# Side chain by side chain: a minibinder for a GINS protein

The target is a GINS subunit domain-containing protein from Candidatus Hadarchaeia.

Target sequence: MKTKVHILKEVPEIKLVRRQLGSFARGDEVELWTWDAIVLERHGVAESVQKLEPAELRKLILAEERNLSIEPLPDDFYRLAAQRISILREAGKSKRADELREQILALVEIRLPKLLRLALSPGEALDLPVEEHFLINRLADTLDGWIERLSALLERSGEEVEKHEPGKSVQRIAGDETNIQKSGIPSP

Starting minibinder, 65 residues: SKVNAQDYKGKVIPNADDGFSMEVLDVDPSRKGVYVQFKQKGDPNQMARMTYEDFEQLLEDVGAR

In silico complex, binder last:
Amino acid sequence: MKTKVHILKEVPEIKLVRRQLGSFARGDEVELWTWDAIVLERHGVAESVQKLEPAELRKLILAEERNLSIEPLPDDFYRLAAQRISILREAGKSKRADELREQILALVEIRLPKLLRLALSPGEALDLPVEEHFLINRLADTLDGWIERLSALLERSGEEVEKHEPGKSVQRIAGDETNIQKSGIPSP
Amino acid sequence: SKVNAQDYKGKVIPNADDGFSMEVLDVDPSRKGVYVQFKQKGDPNQMARMTYEDFEQLLEDVGAR
């Protein structure tokens, strides 16, 4: 995965294991592996070219609240949101950072039921953040595996009716085997 | 040598250069992608979806196999 960053401060050539990074001049726009971009952004020498605009976020939240269908979001939406929050906190705007965090979490809460529905009907190509794509895929696999196990159990139960022990059906965990076997004893 | 992305599913690949690591969360041939979670000093940073080609190039770049 590569991402485009804007260089804020001169970066000298950095020798890495099997490659080099830089040199970069202030004002450059460069495409980096996401791995490298994160390091430069954390050190305050680069920032993502793509940014989360407050007006765009408000529009997304309103659209999400009005529609039963999930609204498209950029692939790196949550990374951009986290970056914006971090920038606000580092600028001493902690109240604004907290408000933005709560807005993003509120959006997630509205989206979550819609993501769960998508997991039941996977295979559609949607413009979702990578984190949501991963979630849907994991949920779908989990649900499919659970349904397959249940289906196998129900098929085997139909085939094993003649082997059913008296009183062991639903209550085998509750010791139904011992009760039914002993209750079948006529002992007063 | 040819890297098989499927062999990396569930593995954590450290980057010795800056305390970063990459966890391979899933390898999805049907969606033609590798899902990874980048981490710094154990803290999750961001998730990415990579083509197999980009994933193999990143592995060579960090000295992993």

All structures and binding effects here are computational predictions, and none has been measured.

## The fourth strand and the target's Phe134

Round 1 changes binder Met47 to Arg, a swap predicted to leave a weaker binder. The methionine, on the binder's fourth strand, rests against Val130, Glu131 and Phe134 of a target helix. With arginine, the complex cannot be modelled reliably. A charged group probably suits this largely greasy patch poorly, even with a glutamate nearby.

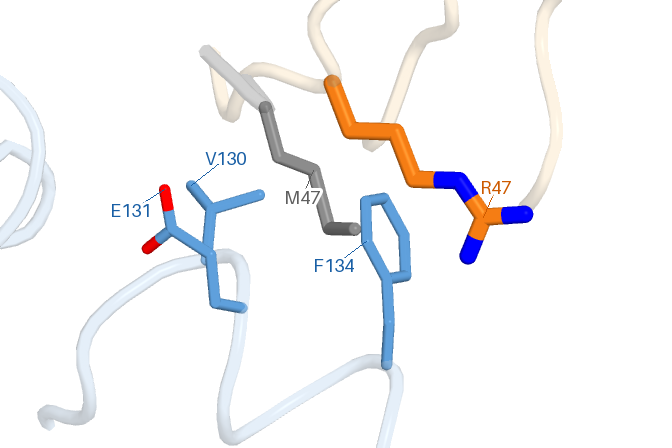
Met47 to Arg, with the old side chain in gray, the new one in orange, and target Val130, Glu131 and Phe134 in blue. Each close-up shows one of several predicted models, with close polar atoms joined by dashes; the discussion ignores those that don't recur across predictions.

In round 2, Met47 to Phe is computed to reduce affinity relative to the starting design. Again no dependable binding arrangement emerges, so being hydrophobic is apparently not enough. A rigid ring may be too bulky for the space methionine occupies.

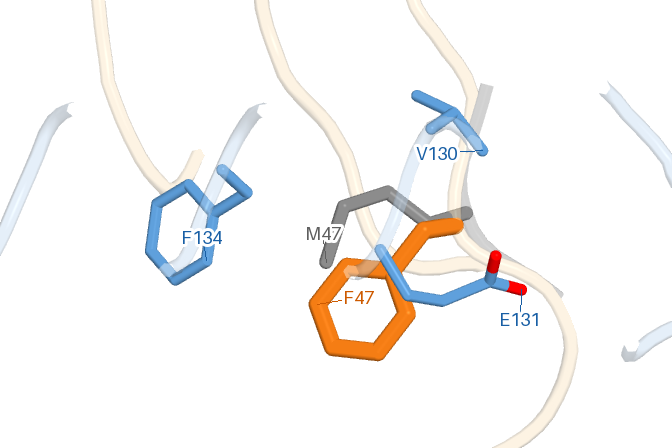
Met47 to Phe, beside target Val130, Glu131 and Phe134.

Round 3 tries Met47 to Ile, and the expectation is that it weakens binding. Isoleucine is close to methionine in size but branches near the backbone, and it too leaves the binder's placement uncertain. Together, these variants suggest that the patch prefers a flexible, unbranched, nonpolar chain. Met47 stays.

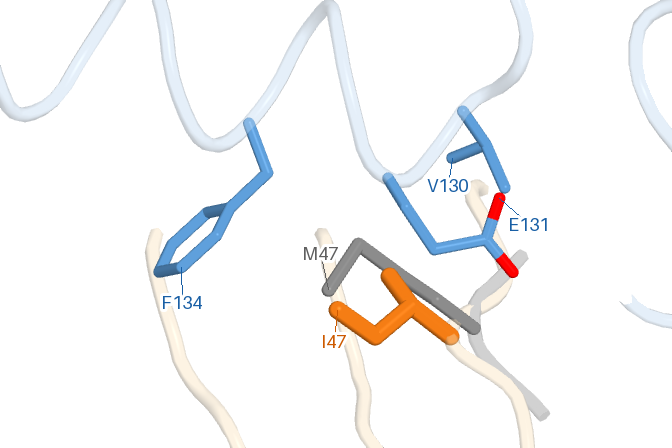
Met47 to Ile, beside target Val130, Glu131 and Phe134.

## Near the target's Trp35 and Arg18

Round 4, Asn15 to Phe on the binder's first strand: a better binder, by prediction. Both side chains lie against target Trp35, but an aromatic ring plausibly makes a better partner for tryptophan than a small polar amide does.

Nearby contacts also rearrange. Binder Met50 now meets that tryptophan, binder Asp61 hydrogen-bonds to it, and binder Glu60 reaches target Arg18. The binder's Phe20, Phe38 and Asn45 let go of target Trp35, Thr34 and Ile38, respectively. Phe15 is carried forward.

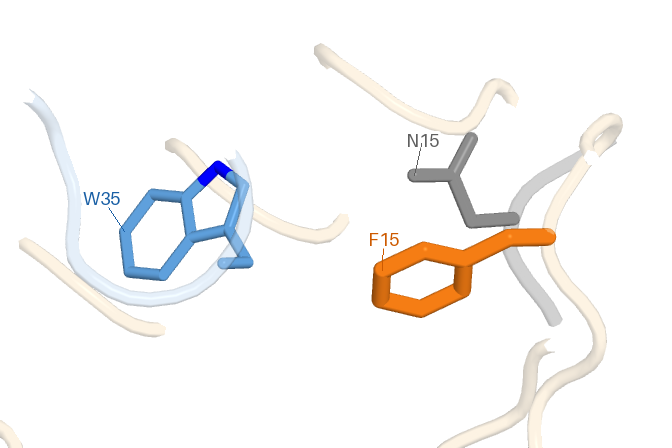
Asn15 to Phe, beside target Trp35.

Round 5 changes Arg65 to Ile at the binder's tail, and predicted affinity increases as a result. The arginine has no lasting contact with the target, whereas Ile65 makes a backbone hydrogen bond to target Arg18. Isoleucine's side chain cannot form such bonds, so it may help by changing how the tail sits.

Farther away, binder Asp18 and Phe20 engage target His43, binder Asp54 moves from target Trp33 to Met1, and binder Glu60 leaves target Arg18. This becomes the best design so far.

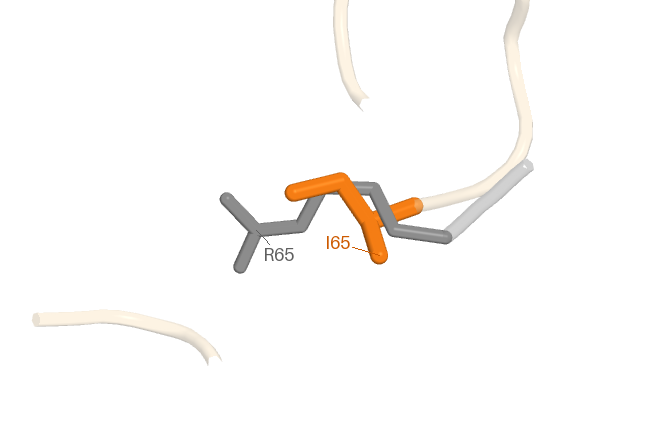
Arg65 to Ile, with no target residue near enough to be drawn.

## Around the target's Ile38

In round 6, scoring binder Gln46 to Asp suggests essentially unchanged predicted binding. This fourth-strand position stays against target Ile38 and Arg79, but loses its hydrogen bond to the arginine and brings a negative charge near target Glu41. The bond from binder Asp61 to target Trp35 also goes. Attraction to the arginine might offset these costs. Gln46 is kept.

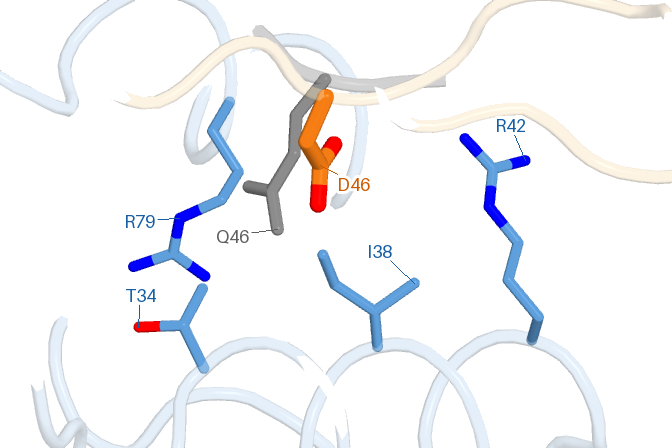
Gln46 to Asp, among target Thr34, Ile38, Arg42 and Arg79.

Round 7 swaps binder Phe38 to Leu, which is expected to make a weaker binder. From the third strand, phenylalanine presses against target Trp35 and Ile38, while leucine only grazes the tryptophan. Hydrogen bonds from binder Asp18, Gln46 and Asp61 disappear, although binder Met22 and Asp54 gain some packing. The smaller side chain probably underfills the site, and Phe38 stays.

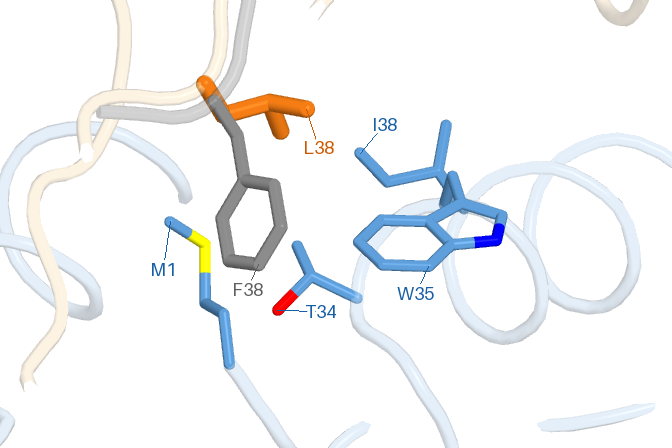
Phe38 to Leu, among target Met1, Thr34, Trp35 and Ile38.

## Along the target helix bearing His133 and Asn137

In round 8, the binder's Asp28 to Tyr variant is modelled as sharply affinity-reducing. The aspartate, on the second strand, only brushes target Asn137, yet with tyrosine there is no trustworthy model of the complex. Such a light contact does not explain so large a drop. Added bulk or lost charge could be responsible, and the mutation is dropped.

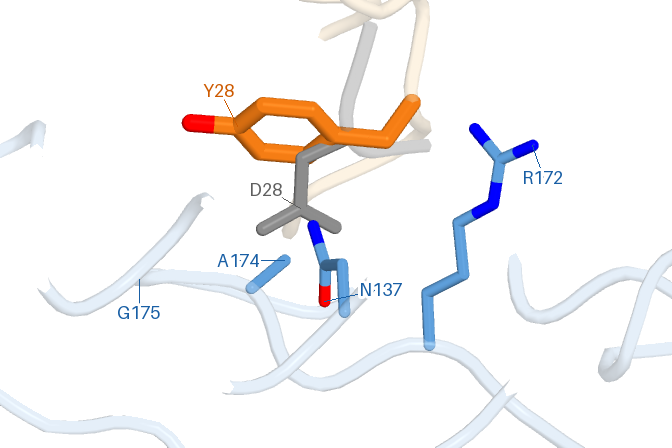
Asp28 to Tyr, with target Asn137, Arg172, Ala174 and Gly175.

Round 9 takes binder Arg49 to Asn, and the prediction is that binding weakens. This fourth-strand arginine skims target Met1, Asp75, Val130 and His133, while asparagine settles on Val130 alone. Binder Met47 loses its hold on that valine, and binder Asp18 its bond to target His43. Arginine's reach and its charge near the target's aspartate may both help. Arg49 remains.

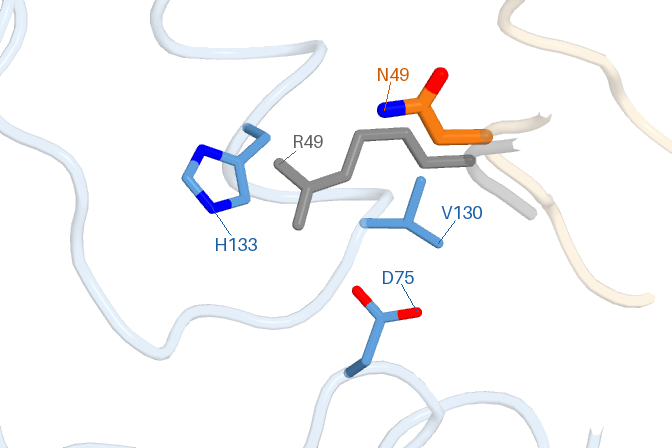
Arg49 to Asn, with target Asp75, Val130 and His133.

## Beside the target's Val17 and His43

Round 10, Val62 to Leu in the binder's helix: no real change in predicted binding. Valine makes glancing contact with target Val17, and leucine finds no steady partner. The binder shifts, so that its Asp17 forms a salt bridge with target Arg42 and its Arg31 bonds to target Asn137. Contacts with target His43 are lost, as is binder Asp54's hydrogen bond to target Met1. These changes may cancel out. Val62 is retained.

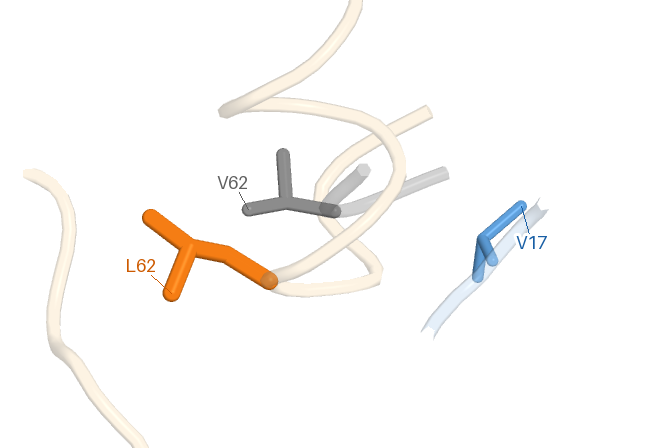
Val62 to Leu, beside target Val17.

Round 11 changes binder Phe20 to Tyr, and computed affinity holds. Either ring, projecting from the second strand, covers target Ile38, Val39, Arg42 and His43. The added hydroxyl finds no hydrogen bond to the target, and binder Asp18 loses its own to target His43. The shared ring seems to do the work, and Phe20 stays.

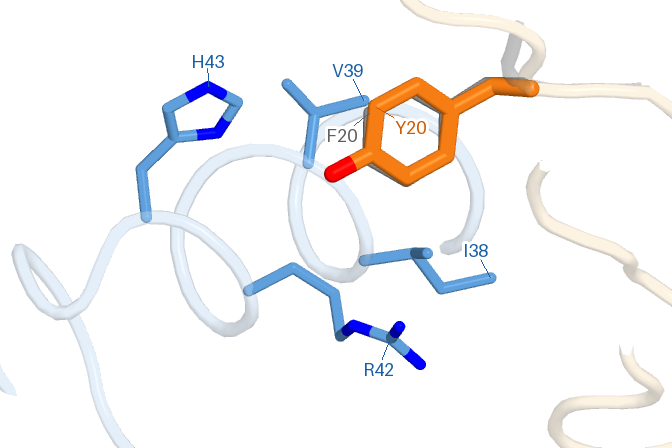
Phe20 to Tyr, with target Ile38, Val39, Arg42 and His43.

In round 12, modelling binder Asp18 to Ser suggests poorer binding. This loop aspartate touches and hydrogen-bonds to target His43, whereas the shorter serine makes no stable contact. That bond also vanishes in rounds 10 and 11 without a net penalty, so it is unlikely to be the whole explanation. Lost packing of binder Phe15 on target Val39, and of binder Asp54 on target Met1, may contribute. Asp18 is kept.

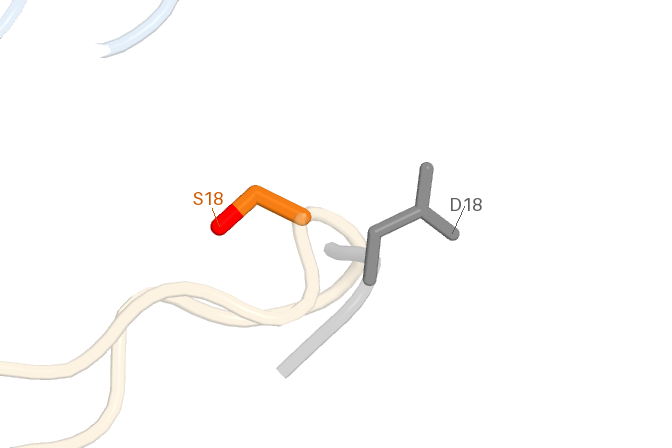
Asp18 to Ser, with the old binder laid onto the new pose and no target residue near enough to be drawn.

## The binder's helix against target Met1 and Trp35

Round 13 swaps binder Asp54 to Ser, which is predicted to leave a far weaker binder. Serine preserves the hydrogen bond to the backbone of target Met1 but no longer nestles against that residue. Binder Asp18 and Phe20 also lose contacts with target His43. Aspartate's size or its charge near the start of the target chain may matter, though the contacts do not fully explain the size of the loss. Asp54 stays.

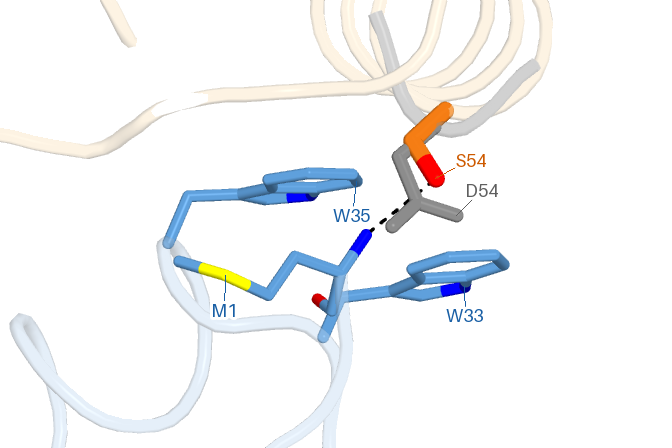
Asp54 to Ser, with target Met1, Trp33 and Trp35.

In round 14, binder Leu58 to Phe is computed to be strongly affinity-enhancing. Both residues sit against target Trp35, but phenylalanine offers the tryptophan a broader, flatter face. Binder Phe38, Ala48 and Met50 also gain contact with target Met1, which suggests a snugger fit across the area. Phe58 joins Phe15 and Ile65 in the best design so far.

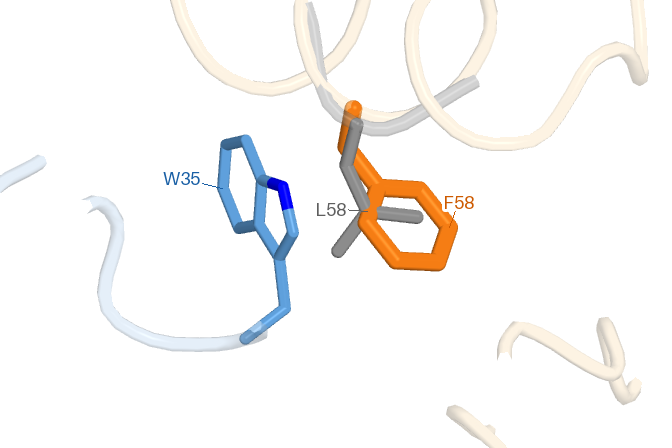
Leu58 to Phe, beside target Trp35.

## The fourth strand and the target's Arg42

Round 15 tries binder Asp43 to Glu, and the expectation is that binding stays about the same. Aspartate has no steady partner, and the longer glutamate just reaches target Arg42. Binder Pro44 gains a backbone hydrogen bond to that arginine, and binder Arg49 a salt bridge to target Asp75. Meanwhile, binder Phe38 and Ala48 slip off target Met1, and binder Gln40 stops leaning on target Arg42. The trade appears even, and Asp43 is kept.

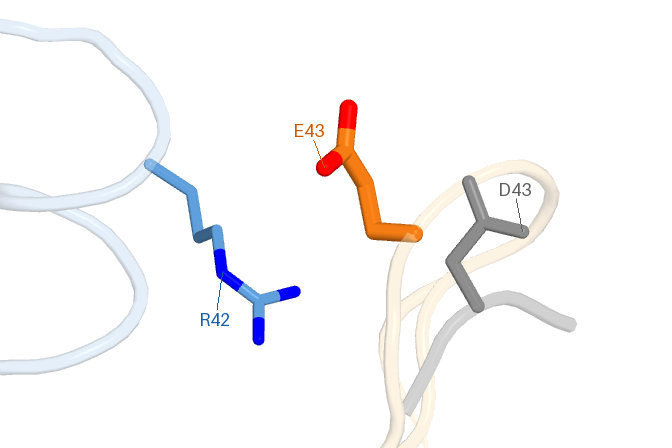
Asp43 to Glu, beside target Arg42.

## The whole interface

The best design overall combines Asn15 to Phe, Leu58 to Phe and Arg65 to Ile. It is predicted to bind far better than the starting design, with a confidently modelled interface.

Final sequence: SKVNAQDYKGKVIPFADDGFSMEVLDVDPSRKGVYVQFKQKGDPNQMARMTYEDFEQFLEDVGAI

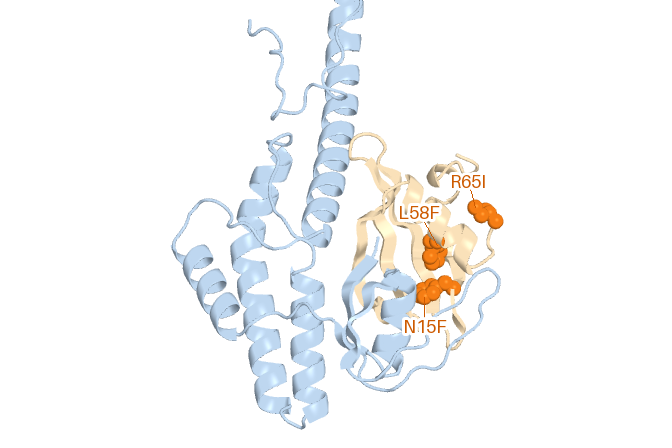
The final complex, with the target in pale blue, the binder in pale orange and the side chains that differ from the start as orange spheres.

The predictions favor aromatic rings around target Trp35, with phenylalanine at binder positions 15, 38 and 58. At binder position 20, either phenylalanine or tyrosine suits the neighboring stretch of target helix. On the patch around target Phe134, they favor methionine at binder position 47, alongside the binder's Leu25 and Tyr35.

Among polar binder residues, they favor Asp54 by target Met1, Asp18 by target His43 and a long Arg49. At the tail, they prefer Ile65, whose backbone bonds to target Arg18. Salt bridges from binder Asp26 and Asp61 to target Arg138 and Arg19, respectively, are also modelled, though no round tests them directly. Binder positions 43, 46 and 62 tolerate the mutations tried without any gain.

The predictions argue against arginine, phenylalanine or isoleucine at binder position 47, and against the smaller side chains tried at 18, 38 and 49. Above all, they disfavor tyrosine at 28 and serine at 54.